The starting design was an antibody Fv set against a TOBE domain-containing protein from Flammeovirga.

Target sequence: MNRFTGIITRIDGQQNIHQLSIQLNDVSFRALIIDHEINPINFSVGDKVGVIFKDSEVFMGKDHIEHISIQNQVSGVIKNIEIGDVLSRVFLETSIGMVSSLISSSSVKRLDFKKGEKACAFIKTNEIILEKI

Starting design: VH: EVKLLESGGGLVQPGGSLKLSCAASGFTFSHYMMNWVRQAPGKGLEWIGEIDQASTIINYTPSLKDKFIISRDNAKNTLYLQMIKVRSEDTALYYCVRENVAQNALASWGQGTLVTVSA VL: QAVVTQESALTTSPGETVTLTCRSSTGAITEVFGVNWVQEKPDHLFTGLIGGTSTRIPGVPARFSGSLIGDKAALTITGAQTEDEAIYFCALWHDKQWVFGGGTKLTVL

Computed backbone of the complex, before any changes:
Amino acid sequence: MNRFTGIITRIDGQQNIHQLSIQLNDVSFRALIIDHEINPINFSVGDKVGVIFKDSEVFMGKDHIEHISIQNQVSGVIKNIEIGDVLSRVFLETSIGMVSSLISSSSVKRLDFKKGEKACAFIKTNEIILEKI
Amino acid sequence: EVKLLESGGGLVQPGGSLKLSCAASGFTFSHYMMNWVRQAPGKGLEWIGEIDQASTIINYTPSLKDKFIISRDNAKNTLYLQMIKVRSEDTALYYCVRENVAQNALASWGQGTLVTVSA
Amino acid sequence: QAVVTQESALTTSPGETVTLTCRSSTGAITEVFGVNWVQEKPDHLFTGLIGGTSTRIPGVPARFSGSLIGDKAALTITGAQTEDEAIYFCALWHDKQWVFGGGTKLTVL
Repeated sequence: MNRFTGIITRIDGQQNIHQLSIQLNDVSFRALIIDHEINPINFSVGDKVGVIFKDSEVFMGKDHIEHISIQNQVSGVIKNIEIGDVLSRVFLETSIGMVSSLISSSSVKRLDFKKGEKACAFIKTNEIILEKI
Repeated sequence: EVKLLESGGGLVQPGGSLKLSCAASGFTFSHYMMNWVRQAPGKGLEWIGEIDQASTIINYTPSLKDKFIISRDNAKNTLYLQMIKVRSEDTALYYCVRENVAQNALASWGQGTLVTVSA
Repeated sequence: QAVVTQESALTTSPGETVTLTCRSSTGAITEVFGVNWVQEKPDHLFTGLIGGTSTRIPGVPARFSGSLIGDKAALTITGAQTEDEAIYFCALWHDKQWVFGGGTKLTVL
């Protein structure tokens, strides 16, 4: 489980669907919030929030990809890889902290991920969980 | 290495104004929220306020809101604190603090600049 | 306004485990991300230790840990050392402001 903090800088959308922009140091995350409560949204610009996402929802690539619909992309350096039989955990040191990704061991081999190399983590906007501080 | 160097402190008369500066180096200044904190002689810490990376979100301790103006110049890597109509209780060490937002952390502190409001 | 309360002073010995606490006048501290711990050493040398309630800032020794214990936030020093003699402040993020406690003077004899 990846756990960070950010500040809400923008809220887009209306009714029960909102996209929030959250600043984490130098990285701006986007989160899609679907509000089913009587009060459609209780976040405001300037709020500090926990930014939470599962390591199983973090995709890995070798570099930033401009022509892809995934909006959250965080570049860093691979600090460590824990190789299992089926699943491997990649630890990426980034400007926002350590990001962990749980991907198939075959993907680690196919992409030739190695400690000390550059890589990029990708997270979909609908996989971000926000909590008020 | 993160370095924060406050300046502009000194002796000021009650009712005067003073502008403090904090020169930042060793990191990309425009990527971080910045804070001012003060410590009066023999007292604890008092948070004055914070400013975000783009100067669009500025928060103050409510009782201090009309006494201080926080600003920043990202091109000069400098944080500012404008003090307005100072009083004797404003005598303190004033600290510049870099916030690591991703960890919600008041992580890096300067050495402070002393403001003395003479009676 | 919220008032943050800390022990005024604590004494420990080298090798002992000591826990400093931080309490809010507004009720139990339940925020998983809202607590900071800051160390002040002589000549007003301030260093951040813990952010986000339990996250150790890079470069801070592993003997320092942050947690929530009951209704309070806690800083635990596991195996205190003589250089840990300092004043420790907690800060709570509450209502769009940082609110500092009064500080705990830790003496290591």

Structures and outcomes here all came from a structural model, so they are plausible but untested predictions. Numbering runs sequentially along each chain, not by an antibody scheme.

The heavy CDR-H3 lay along a target strand, with heavy A102 pairing backbone to backbone with target T5. Heavy Q53, V101 and A102 hydrogen-bonded to target loop residue N25, while heavy M33 and I57 covered target I7. Target K48 formed salt bridges with heavy E50 and E99, and light E31, F33 and W93 rested against target I133. This design served as the current lead.

Candidate 1 was heavy Q53E + heavy I57S + light E31W. The predicted effect on affinity was strongly detrimental. The model could not place it reliably, leaving the cause open. In CDR-H2, heavy Q53 had bonded to the backbone of target N25, which glutamate cannot do as a donor. Serine also offered little to replace heavy I57's cover of target I7, T9, V45 and G46.

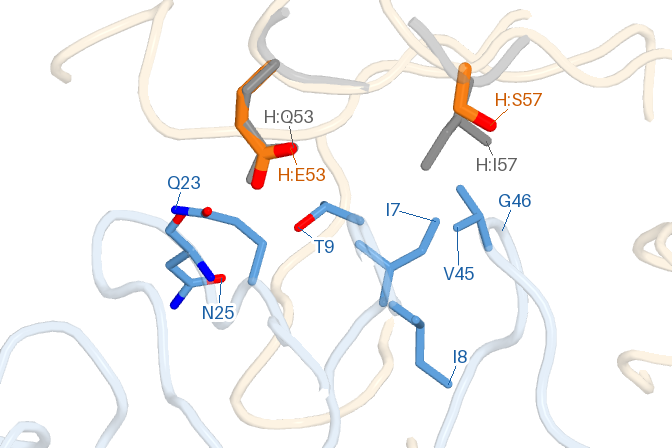
Heavy I57S + Q53E laid onto the lead's pose near target I7, T9 and N25, with old side chains gray, new ones orange and target residues blue. Here and below, any dashes link polar atoms that lie close in one sampled model; the description keeps to bonds found in a majority of the models.

Candidate 2 was heavy A102L + N104K. Relative to the current lead, it greatly weakened the predicted association. No dependable pose emerged. Heavy A102 had sat close to target T5 and I96, perhaps leaving no room for leucine. Heavy N104 had hydrogen-bonded to target K48, which a lysine might repel.

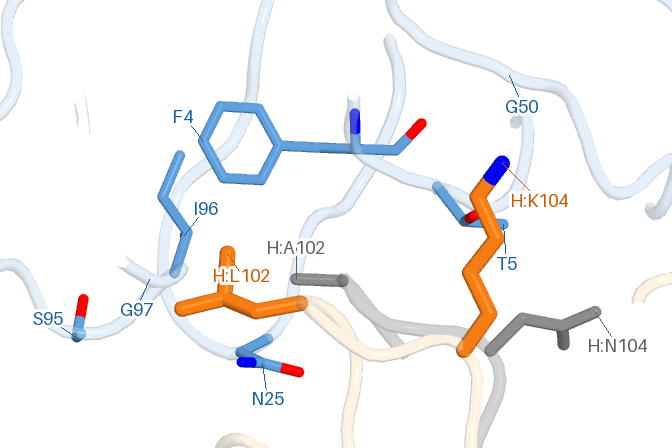
Heavy A102L + N104K laid onto the lead's pose near target T5, N25 and I96.

Candidate 3 was heavy I57Y + light K96Y. With these swaps adopted, the target was expected to be held far more weakly. Its placement was uncertain. A large ring may have fitted poorly where heavy I57 met target I7, and the CDR-L3 swap removed the charge that paired light K96 with target D47.

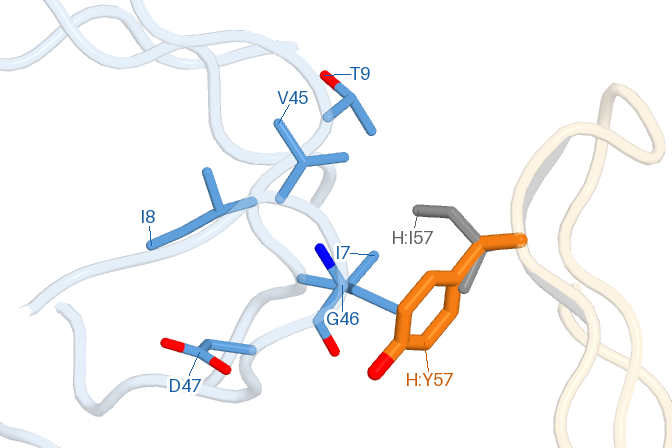
Heavy I57Y laid onto the lead's pose near target I7, V45 and G46.

Candidate 4 was heavy V101I + A102D. The modelled complex seemed much more loosely bound. It had no convincing pose to inspect. The first swap added one carbon near target G6, while the second put a charge where alanine had touched hydrophobic target I96, possibly a costly burial.

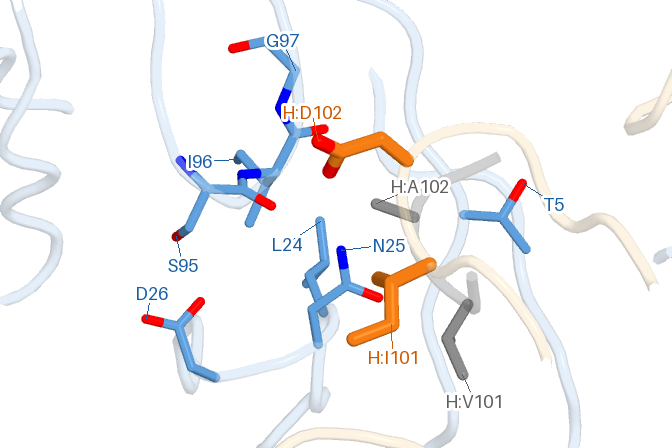
Heavy V101I + A102D laid onto the lead's pose near target T5, N25 and I96.

Candidate 5 was heavy E99L + V101H + A102L. With these present, the binder's hold was predicted to loosen sharply. The model settled on no clear arrangement. The swaps removed a salt bridge to target K48 and enlarged both CDR-H3 residues whose backbones had bonded to target N25, so crowding was one possibility.

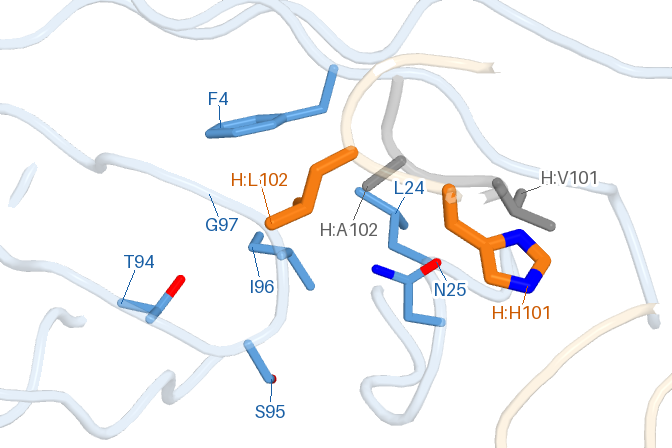
Heavy V101H + A102L laid onto the lead's pose near target L24, N25 and I96.

Candidate 6 was heavy H31T + heavy Y32F + light W93Y. In a word, the prediction was worse. The new CDR-H1 residues still touched target D26 and N25. Light Y93 kept target K48 but, with its smaller ring, no longer reached target I133. Heavy I57 also lost target I7 and T9, although heavy V101 picked up the former. Thinner hydrophobic cover may have been the cost.

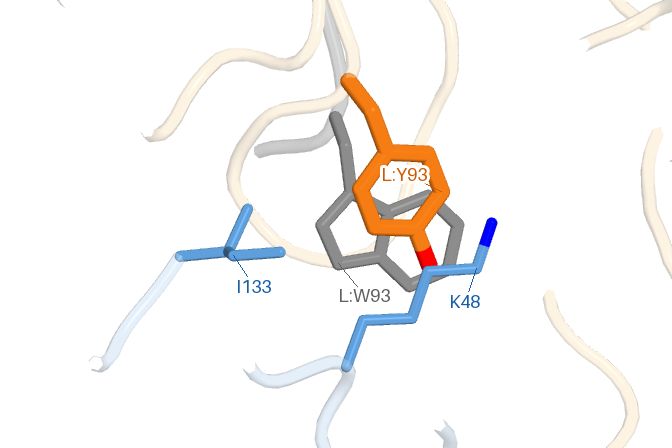
Light W93Y beside target K48 and I133.

Candidate 7 was heavy Q53Y + V101I. The predicted effect on affinity was beneficial, and it became the current lead. Where valine had packed only against target G6, heavy I101 also reached target T5, I7, L24, N25 and K48, keeping its backbone bond. Heavy Y53 traded its hydrogen bond for contact with target T9 and Q23, while heavy I57 lost target T9 and V45. Fuller packing at heavy 101 was a plausible cause, though neither swap was tested alone.

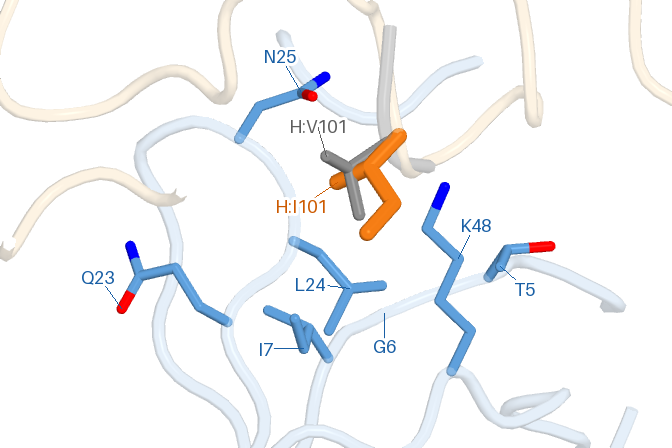
Heavy V101I among target T5, G6, I7, L24, N25 and K48.

Candidate 8 was heavy H31R + N100S. Against the current lead, it weakened the computed association substantially. Heavy R31 touched target D26, as histidine had, without forming a salt bridge. In CDR-H3, heavy N100 had hydrogen-bonded to target N25, and the shorter serine only grazed it, which may have contributed.

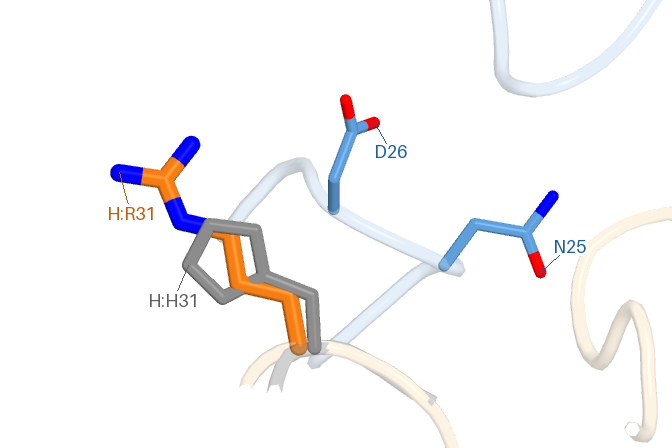
Heavy H31R beside target N25 and D26.

Candidate 9 was heavy E50Y + heavy N100S + light K96R. Were these adopted, the model expected the target to be held more weakly. Heavy Y50 gave up the salt bridge to target K48, heavy S100 again barely reached target N25, and heavy I57 and I101 lost some packing. Light R96 turned a marginal contact with target D47 into a salt bridge and bonded to the backbone of target V45, while heavy H31 and Y32 gained bonds to target D26. These peripheral gains apparently did not cover the central losses.

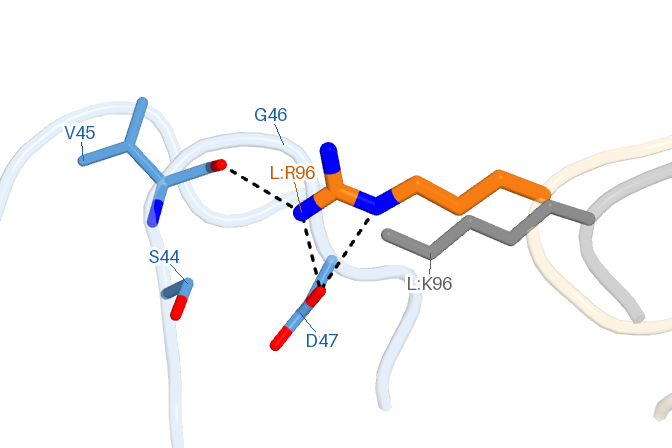
Light K96R beside target V45, G46 and D47.

Candidate 10 was heavy Y32I + I101Q + N104L. The predicted complex looked far looser. Heavy I32 lost the ring's contact with target N25. Heavy Q101 gained a bond to the backbone of target Q23 but left target T5, G6, I7 and K48, probably a poor trade. Heavy L104 still touched target T5, and heavy Y53 lost target T9.

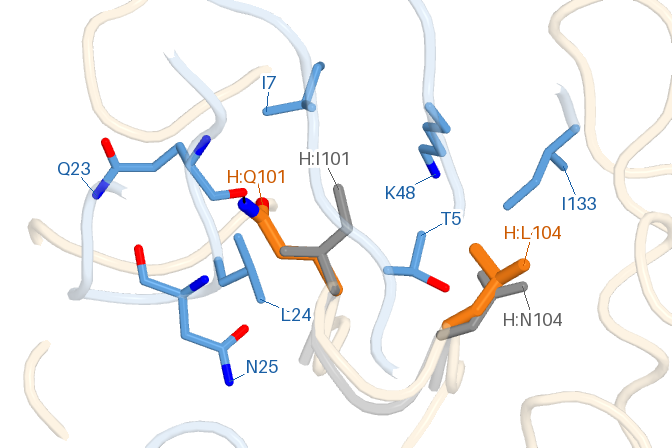
Heavy I101Q + N104L near target T5, I7, Q23 and N25.

Candidate 11 was heavy Y32R + I101V. Given these swaps, the hold on the target was expected to loosen. Heavy R32 still lay against target N25, but valine's packing shrank back to target G6. That fitted the idea that isoleucine filled this site better, though the arginine could have shared the blame.

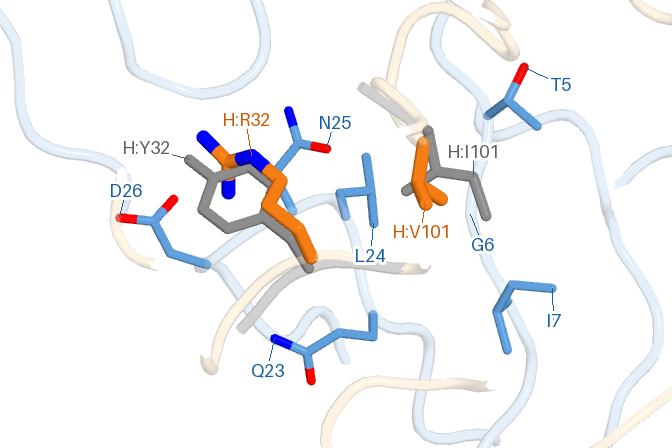
Heavy I101V + Y32R near target G6, I7, N25 and D26.

Candidate 12 was heavy Y53Q + N59F. Summed up in a word, the prediction was better, and it became the current lead. Heavy Q53 left target T9 and Q23 and regained its bond to the backbone of target N25. In the same loop, heavy N59 had made no lasting contact, whereas phenylalanine lay on target G46. Glycine leaves backbone exposed, which can suit a flat ring. Either swap could have helped.

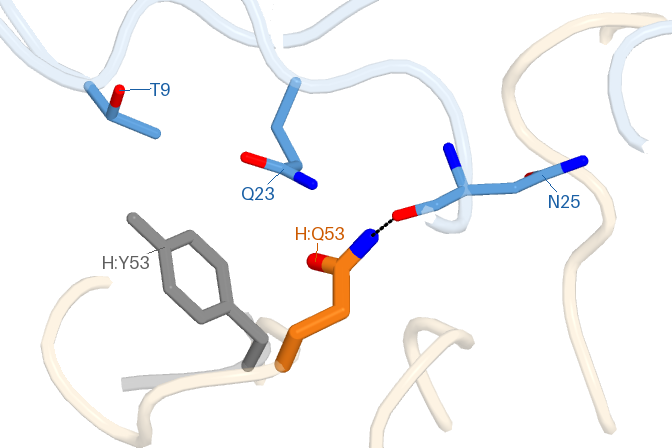
Heavy Y53Q beside target T9, Q23 and N25.

Candidate 13 was heavy I101H + Q103R. The expected effect on affinity was severely detrimental. No reliable pose was found. A polar ring may have suited the site between target I7 and L24 poorly. Heavy Q103 had only brushed target I96 and G97, so the old contacts said little about the arginine.

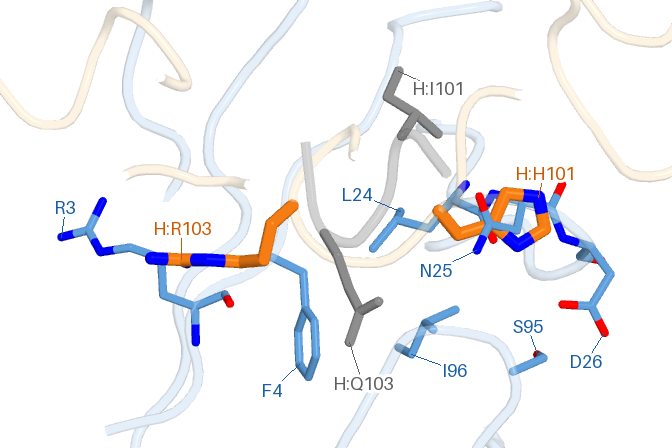
Heavy I101H + Q103R laid onto the lead's pose near target L24, N25 and I96.

Candidate 14 was heavy I57T + heavy F59H + light K96L. Compared with the current lead, it greatly weakened the modelled association. Its position could not be established. Both heavy swaps made the surface over target I7, V45 and G46 more polar, a possible cause. Light K96 had been only marginally in touch with target D47.

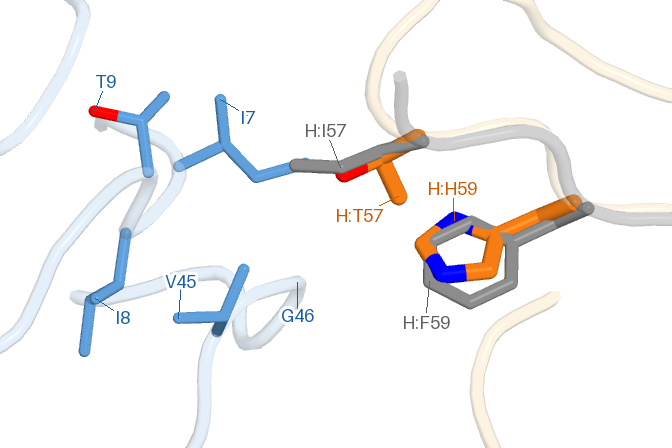
Heavy I57T + F59H laid onto the lead's pose near target I7, V45 and G46.

Candidate 15 was heavy E99Y + heavy A107E + light V35I. With these adopted, the target was predicted to be held more tightly, and it became the current lead. Heavy Y99 replaced a salt bridge with packing against target K48, whose long aliphatic stem can accommodate a ring. Heavy E50 kept its charge pairing, and heavy F59 gained target I7. Heavy 107 in CDR-H3 and light 35 in CDR-L1 made no stable target contact before or after, so contacts could not explain their part.

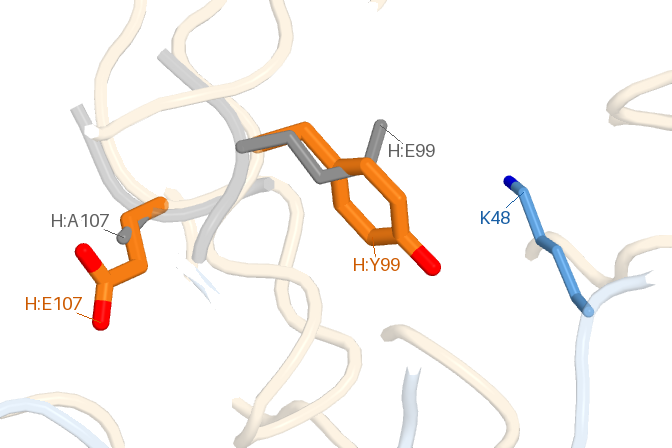
Heavy E99Y + A107E with target K48.

Candidate 15 was the best overall, predicted to bind far better than the start, with a confidently modelled interface. It carried heavy N59F + E99Y + V101I + A107E and light V35I.

Final design: VH: EVKLLESGGGLVQPGGSLKLSCAASGFTFSHYMMNWVRQAPGKGLEWIGEIDQASTIIFYTPSLKDKFIISRDNAKNTLYLQMIKVRSEDTALYYCVRYNIAQNALESWGQGTLVTVSA VL: QAVVTQESALTTSPGETVTLTCRSSTGAITEVFGINWVQEKPDHLFTGLIGGTSTRIPGVPARFSGSLIGDKAALTITGAQTEDEAIYFCALWHDKQWVFGGGTKLTVL

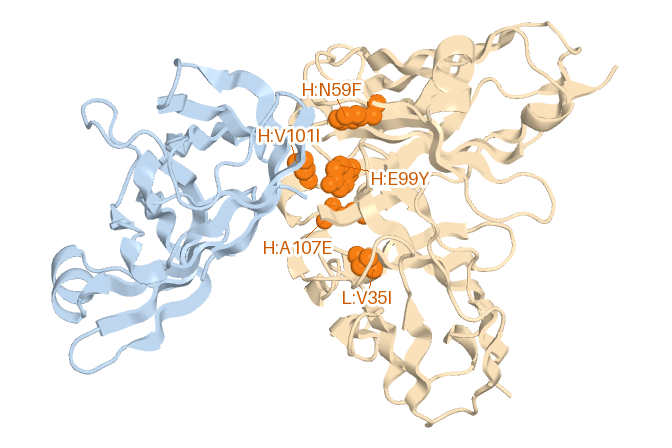
The whole final complex, with the target pale blue, the binder pale orange and side chains that differ from the start as orange spheres.

Because swaps always came in groups, preferences at single positions remained inferences. The predictions favored hydrophobic cover of the target's T5 to I7 strand and G46, using isoleucine at heavy 101 and 57 and phenylalanine at heavy 59. They favored a small heavy A102 for backbone pairing with target T5, and the amides of heavy Q53 and N100 for target N25, with heavy Y32 alongside. Target K48 was best served by an acid at heavy 50 together with the rings of heavy Y99 and light W93.

The changes to avoid were those seen only in candidates predicted to be weaker: larger or charged residues at heavy 102, polar ones at heavy 101, replacement of heavy I57 or E50, and shortening of heavy N100. Extra polar bonds at the rim did not appear to make up for lost contacts at the center.